# Side-chain swaps in a minibinder for a HIRAN domain-containing protein

A glutamine on a helix of the target, a HIRAN domain-containing protein from Paenibacillaceae, offers a binder an amide that can both donate and accept hydrogen bonds. Elsewhere in the site, loops mix leucine and isoleucine with serine and asparagine, and a strand supplies a negatively charged glutamate.

Target sequence: MGSSGIGSFGDLKTPSNNELCLRTMKEVLLEEVSLSQYFGNHTDVPPKNHPVEVSSSTINGRIVVISSNNLEIIGYMPSRFSYLLGCMKKGHNYVGNVIFSTNVPIPKVMVNLDAN

The starting binder has 64 residues and meets this surface with three helices.

Starting sequence: GPAAMAAAAAFFKNPRDARNFIRYLERKDREARRNGASRRKRSLIRRNLRFYRRVFREMKKKEQ

A model of the two together, with the target as the first chain:
Amino acid sequence: MGSSGIGSFGDLKTPSNNELCLRTMKEVLLEEVSLSQYFGNHTDVPPKNHPVEVSSSTINGRIVVISSNNLEIIGYMPSRFSYLLGCMKKGHNYVGNVIFSTNVPIPKVMVNLDAN
Amino acid sequence: GPAAMAAAAAFFKNPRDARNFIRYLERKDREARRNGASRRKRSLIRRNLRFYRRVFREMKKKEQ
Repeated sequence: MGSSGIGSFGDLKTPSNNELCLRTMKEVLLEEVSLSQYFGNHTDVPPKNHPVEVSSSTINGRIVVISSNNLEIIGYMPSRFSYLLGCMKKGHNYVGNVIFSTNVPIPKVMVNLDAN
Repeated sequence: GPAAMAAAAAFFKNPRDARNFIRYLERKDREARRNGASRRKRSLIRRNLRFYRRVFREMKKKEQ
């Protein structure tokens, strides 16, 4: 009886794709920042308030965040935001800024993003 | 630089993603020109394009 595919839980109140596409995304911790173009170029992370945007082009099926200043890749969005792929196909764009970043003990970048 | 190229190659795992990102940057370049972006910003976009085109060529050589 225990199947992963039943799917009945969660079906009752799942938000529509349009509602998810318009949600503000707050305090998003980017992934693989240490391997990013930005970190490779600067040996540093972008500072607080640095403008960012979501690229419409994916890498490894994953969504990347880039600097709006120079279009350098900063890191990946966490996988829980994979629904944004469908949103961007519908024409949604996402912009925001760095709200926290640090080099220690490892590079970390946290962003806010909103539908544009 | 060599460190940035190695990081970008590790970040992309296949040349198709790099090619698609290049096309994305080409659109951004055209939009920047159309919208009157400064010469400095357009120059940064084009430098980034040259970088990713090199990455793409290196990935194609290794995959082939």

Every verdict on binding here comes from scoring a predicted interface, so structures and outcomes alike are computed rather than measured. Each mutant is made from, and compared with, the best design so far, called the working design.

## Y52→H

Y52, on the binder's third helix, lies against the target's glutamine, Q37, and hydrogen-bonds to it. What happens when the smaller ring of histidine takes its place?

The modelled interface improves greatly, and this mutant becomes the working design. H52 keeps both the hydrogen bond and the packing, so the contacts alone do not explain the gain. Possibly the shorter side chain meets the amide with a more comfortable geometry.

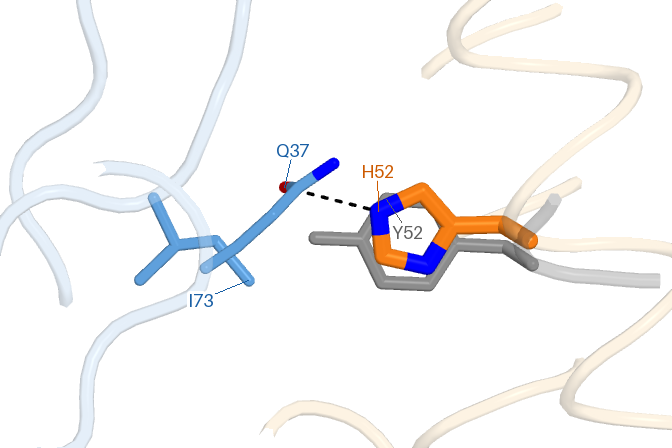
Y52→H beside target Q37 and I73, with the old side chain in gray, the new one in orange and target residues in blue. In every panel, a dashed line is a polar contact in that particular model; some don't hold up in repeat predictions, and the text doesn't count them.

## A7→I

A7, on the first helix, only grazes the target's L35. Does a larger hydrocarbon side chain make a difference?

The score is essentially unchanged, and alanine stays. I7 does settle against L35, but this added hydrophobic contact appears to be worth little.

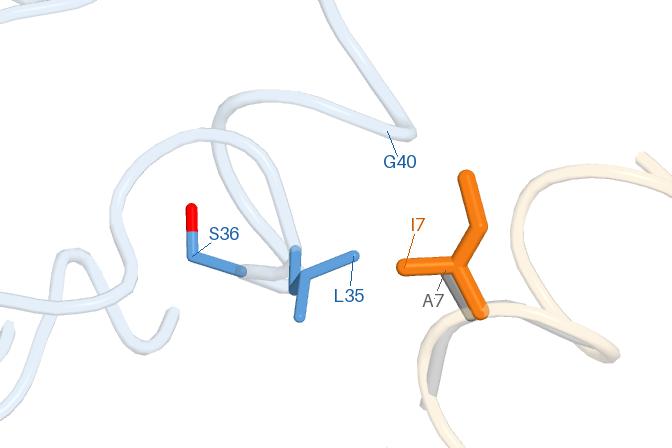
A7→I near target L35, S36 and G40.

## A7→R + K28→R

While A7 hardly reaches the target, K28 on the second helix forms a salt bridge with target E53 and leans on target L71. How does the binder fare with arginine at both positions?

The calculation favors the pair, and both swaps are carried forward. R7 hydrogen-bonds to the backbone of target S34 and lies along L35 and G40, while R28 retains the lysine's contacts. The new backbone bond is a plausible source of the gain, but arginine may also suit the glutamate better, and neither swap is tested alone.

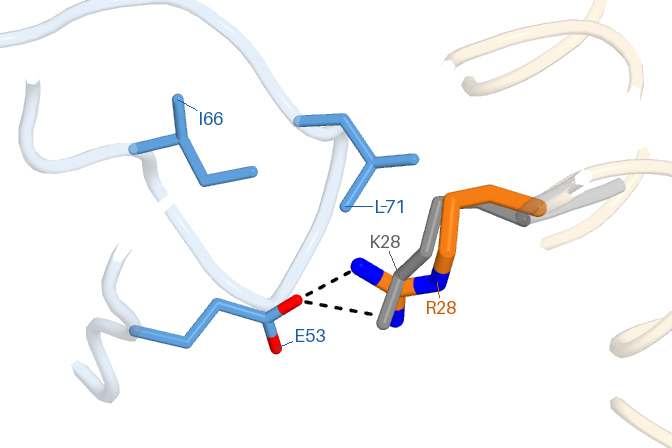
K28→R with target E53, I66 and L71.

## L25→M

L25, on the second helix, rests on the target's L71. How does flexible methionine compare with branched leucine?

The two are about level by the score, so leucine is kept. M25 still meets L71, while binder I45 gains contact with target N70 and binder R27 loses its hydrogen bond to target S56. Either nonpolar side chain seems able to cover this spot.

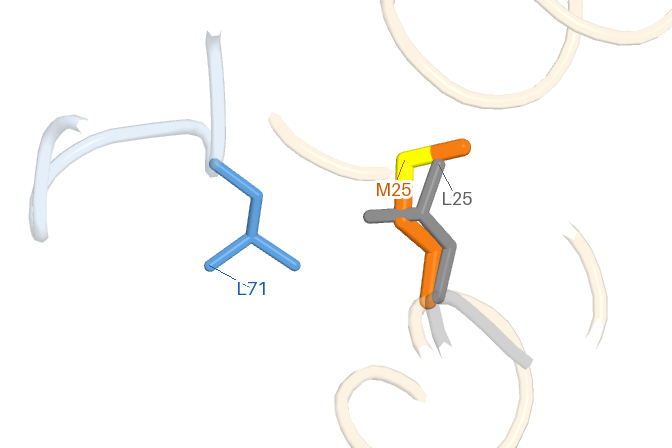
L25→M beside target L71.

## F11→Q + Y24→R

F11, on the first helix, nestles among target L35, S36, I59, I73 and Y76 and has a backbone hydrogen bond to N60. Y24, on the second, covers target S55, S57 and I66. What follows when long polar side chains replace both rings?

This mutant is far inferior by the score and is discarded. The prediction cannot place it reliably on the target, so there are no new contacts to interpret. Losing aromatic packing on two helices at once is a likely cause, though the blame cannot be divided from this result.

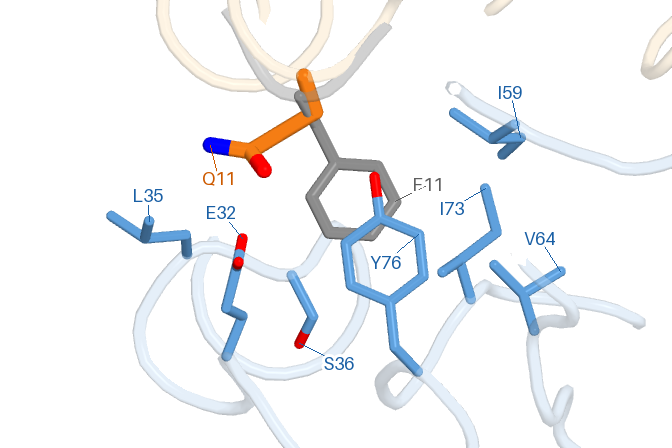
F11→Q, laid onto the earlier design's pose, among target residues including L35, I59, I73 and Y76.

## Y24→N

Suppose only Y24 changes, trading the ring that spans target S55, S57 and I66 for a short amide. Which way does the prediction move?

The modelled interface deteriorates, and tyrosine remains. N24 makes a hydrogen bond to target S56 but gives up the ring's packing. A bond to an exposed serine, which water can also satisfy, probably cannot repay the lost coverage.

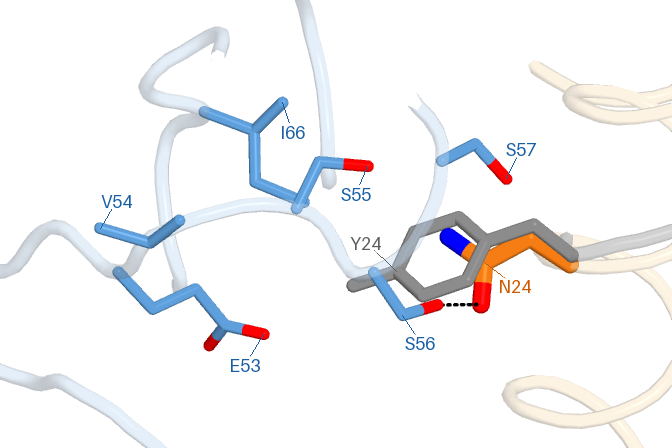
Y24→N with target residues including S55, S56, S57 and I66.

## L44→A

L44, on the third helix, touches N70 in a target loop. What does trimming it to a methyl group do?

The calculation has no real preference, and the working design is unchanged. A44 still touches N70, which suggests that the outer atoms of leucine contribute little.

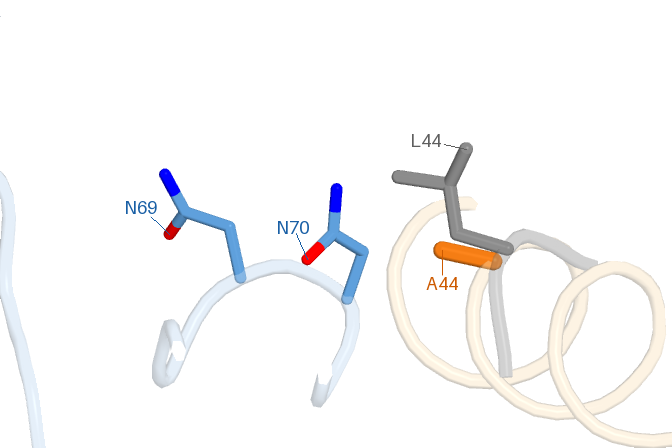
L44→A next to target N69 and N70.

## L44→N

Since L44 faces the polar target residue N70, an amide offers different chemistry at the same spot. How does asparagine perform?

The modelled interface holds steady, and leucine again stays. N44 keeps the N70 contact and adds a hydrogen bond to the backbone of target N69. With leucine, alanine and asparagine all comparable, this looks like a tolerant position.

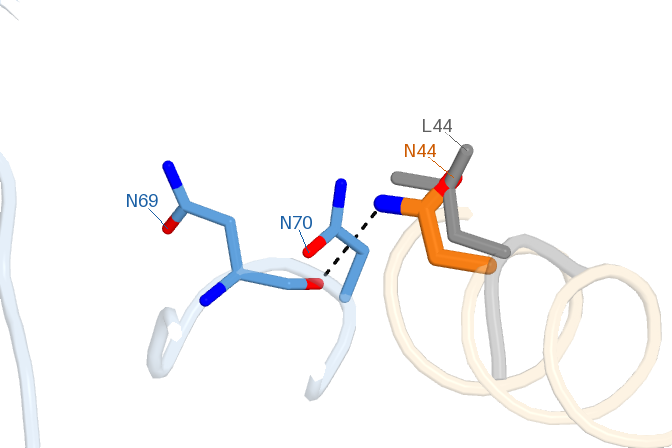
L44→N alongside target N69 and N70.

## R27→H + F51→Y

R27 on the second helix hydrogen-bonds to target S56, and F51 on the third lies against target Q37. What comes of shortening the first and adding a hydroxyl to the second?

By the score, the mutant is neither superior nor inferior, and it is not kept. H27 has no lasting contact with the target, Y51 stays against Q37, and binder F11 gains a backbone hydrogen bond to target Y76. The S56 bond appears dispensable, although opposing effects could be cancelling.

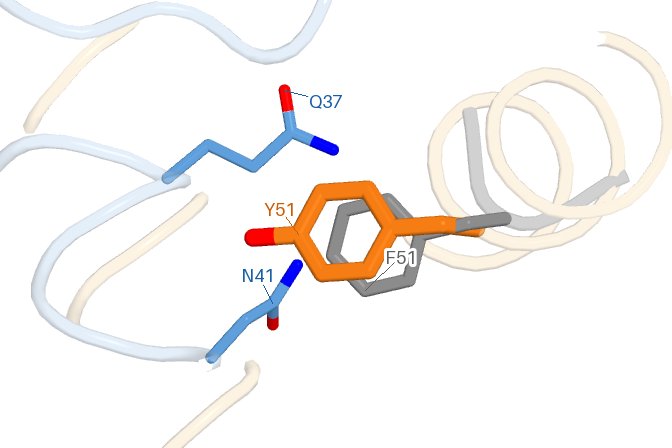
F51→Y near target Q37 and N41.

## F11→R

The ring of F11 sits in the largely hydrophobic patch of target L35, S36, I59, I73 and Y76. What if charged arginine goes there, with nothing else changed?

The score barely moves, and phenylalanine is retained. R11 hydrogen-bonds to the backbone of target L35, lies against Q37 and I59, and preserves the backbone bond to N60. Meanwhile, binder F51 and H52 lose their contacts with Q37.

Arginine's long aliphatic stem may replace some of the ring's packing while its tip finds a polar partner. Position 11 therefore does not strictly need an aromatic residue.

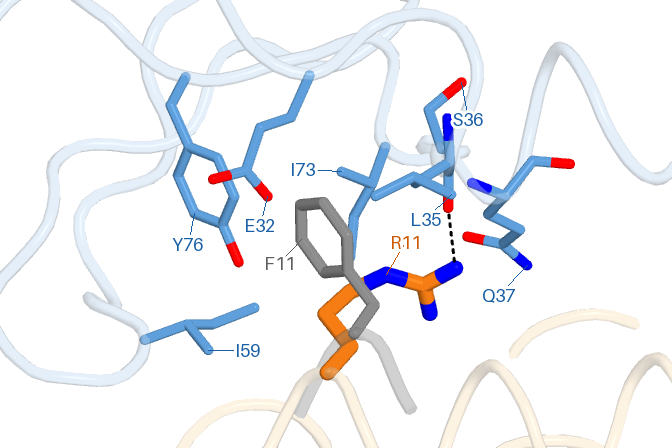
F11→R among target residues including L35, Q37, I59 and Y76.

## F21→S + K41→L

F21 on the second helix presses on target I73, and K41 on the third donates a hydrogen bond to the backbone of target S68. What is the effect of making the first small and polar and the second nonpolar?

The calculation strongly disfavors the combination, which is dropped. No trustworthy bound arrangement emerges. Serine lacks the ring's hydrophobic bulk and leucine's side chain cannot donate a hydrogen bond, so either loss, or both, could be responsible.

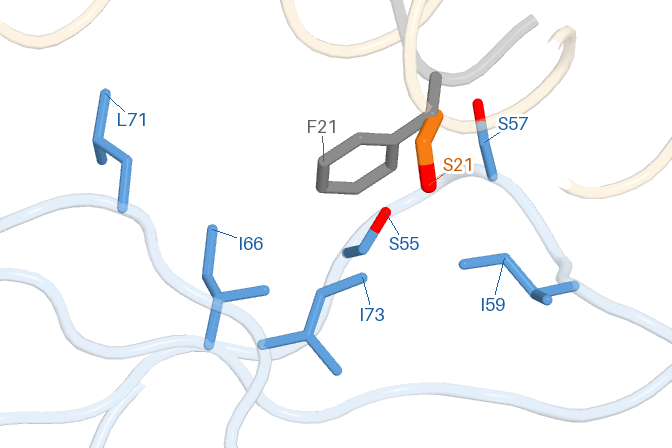
F21→S with target residues including S57, I59, L71 and I73.

## A8→L

A8, on the first helix, makes no consistent contact with the target. Does it matter if this residue grows into leucine?

The mutant is superior by the score and becomes the working design. L8 reaches target Q37, while binder F51 loses touch with that residue and binder D17 with target I59. The likely benefit is that a previously idle position now helps cover the glutamine, whose methylene groups can accept a nonpolar neighbor.

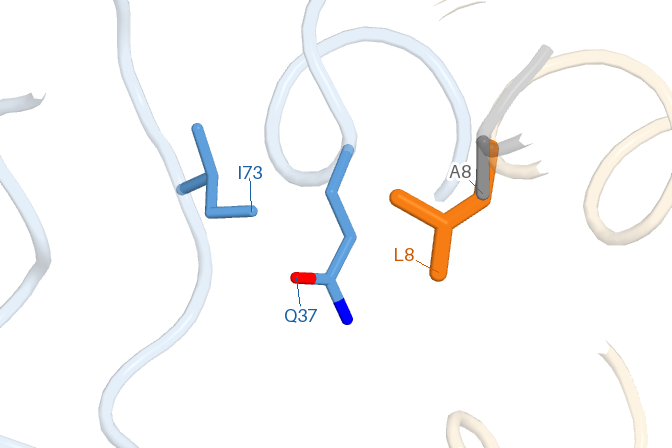
A8→L beside target Q37 and I73.

## K13→L + D17→L

K13, in the loop after the first helix, just brushes target N60. D17, on the second helix, hydrogen-bonds to the backbone of that same residue. How do two leucines fare here?

The modelled interface deteriorates sharply, and neither swap is kept. Both leucines touch N60, but the aspartate's hydrogen bond is gone, as are binder F11's backbone bond to N60 and binder R7's contact with target G40. Covering polar loop atoms without giving them partners is probably costly, though the share of each swap is unknown.

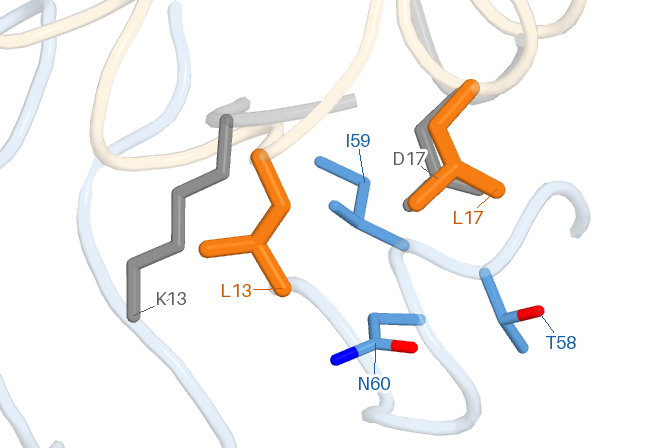
K13→L + D17→L by target T58, I59 and N60.

## N20→H

In the working design, N20 on the second helix only skims target S57. What does a histidine ring change?

The calculation rates the two about equally, so asparagine stays. H20 is just as loosely associated with S57, suggesting that neither side chain does much at the interface.

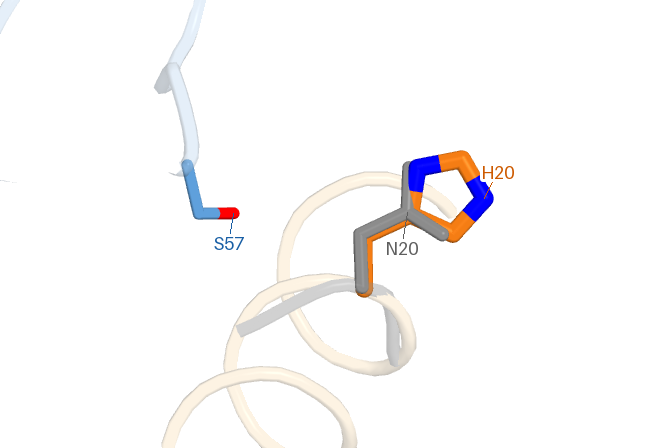
N20→H near target S57.

## F11→M + H52→M

F11 contacts target L35, S36, I59, I73 and Y76, while H52 rests on target Q37 and hydrogen-bonds to it. What results when both become methionine?

This pair is disfavored by the calculation and set aside. M11 keeps I59, I73, Y76 and the backbone bond to N60 but lets go of L35 and S36, and M52 scarcely reaches Q37. Binder R7 also loses its bond to target S34, although binder A4, F12 and D17 pick up contacts with target G40, I73 and I59, respectively.

A looser hold on the target's helix may explain the decline. The lost H52 bond is not a sufficient explanation, since F11→R also removes it with no net penalty.

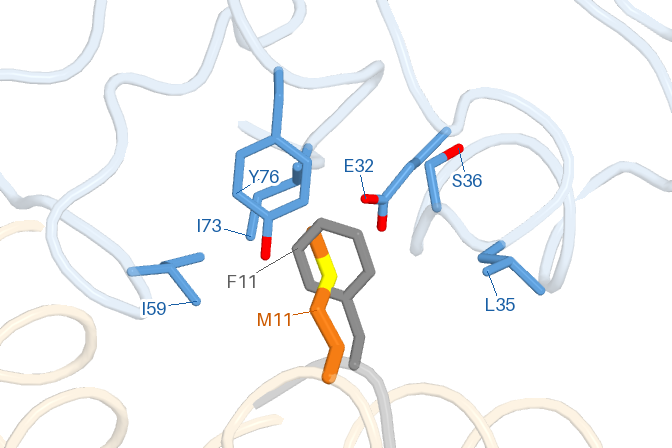
F11→M amid target residues including L35, S36, I59, I73 and Y76.

## R7→L + Y24→N

R7 bonds to the backbone of target S34 and touches L35 and G40, and Y24 lies over target S55, S57 and I66. What happens when leucine at position 7 accompanies asparagine at 24?

The result is inferior by the score, and the working design stands. L7 keeps only the L35 contact, N24 again exchanges packing for a bond to target S56, and binder F21 gains contact with target I66. Because Y24→N is unfavorable alone in an earlier working design, it may account for the decline, leaving the cost of R7→L uncertain.

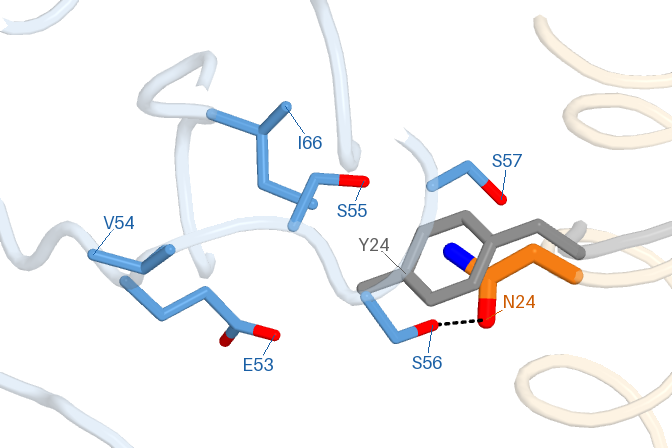
Y24→N facing target residues including S55, S56, S57 and I66.

## F21→Y

F21 now lies against target S57, I59 and I73. What does a hydroxyl on its ring bring?

The modelled interface is about as good as before, and phenylalanine is kept. Y21 hydrogen-bonds to the backbone of target L71 and stays on I73, but leaves S57 and I59. The new bond and the lost packing may roughly offset each other.

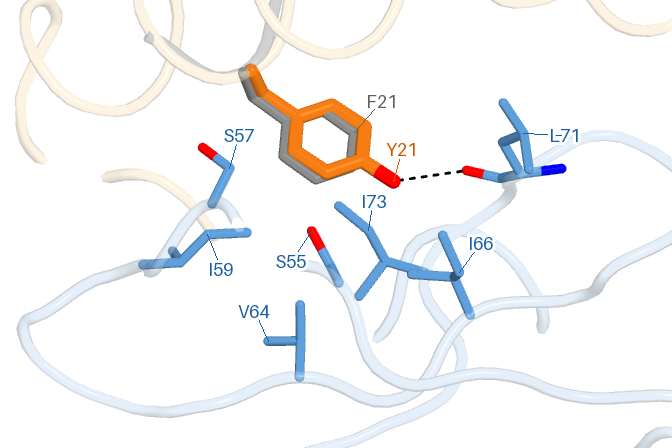
F21→Y with target residues including S57, I59, L71 and I73.

## A7→R + A8→L + K28→R + Y52→H

The best design overall carries these four swaps. It is far superior to the start by the score, and its interface is predicted with confidence.

Final sequence: GPAAMARLAAFFKNPRDARNFIRYLERRDREARRNGASRRKRSLIRRNLRFHRRVFREMKKKEQ

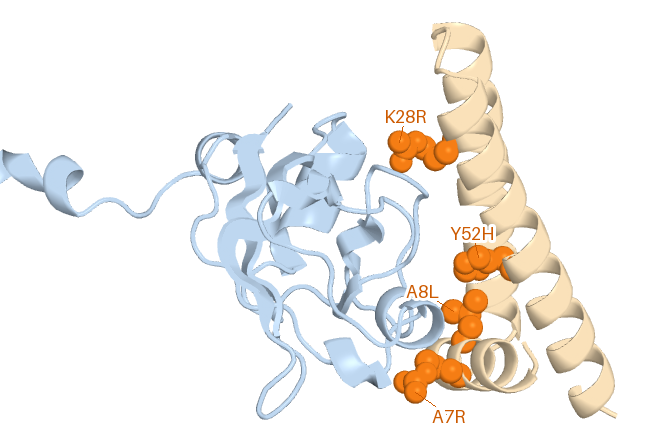
The final complex, with the target in pale blue, the binder in pale orange and side chains that differ from the start as orange spheres.

## What this target wants from a binder

Around target Q37, the predictions favor histidine at binder position 52 and leucine at 8, the two swaps that each help alone, with binder N48 supplying a further hydrogen bond. Arginines at 7 and 28 are favored as a pair, reaching the target's S34 backbone and E53.

The modelled hydrophobic contact runs through binder F11 and F21 over target I59 and I73, binder Y24 over target I66, and binder L25 and I45 on target L71. The predictions support keeping large side chains at 11, 21 and 24, although arginine is tolerated at 11 and tyrosine at 21. At target N60, they favor retaining the binder's polar K13 and D17, the latter as a backbone hydrogen-bond partner.

The changes to avoid, by these predictions, are shrinking Y24 to asparagine, placing leucines at both 13 and 17, and the pairs F11→Q + Y24→R, F21→S + K41→L and F11→M + H52→M. Positions 20, 25, 27, 44 and 51 accept the swaps tried without benefit, and an extra contact or hydrogen bond does not by itself ensure stronger predicted binding.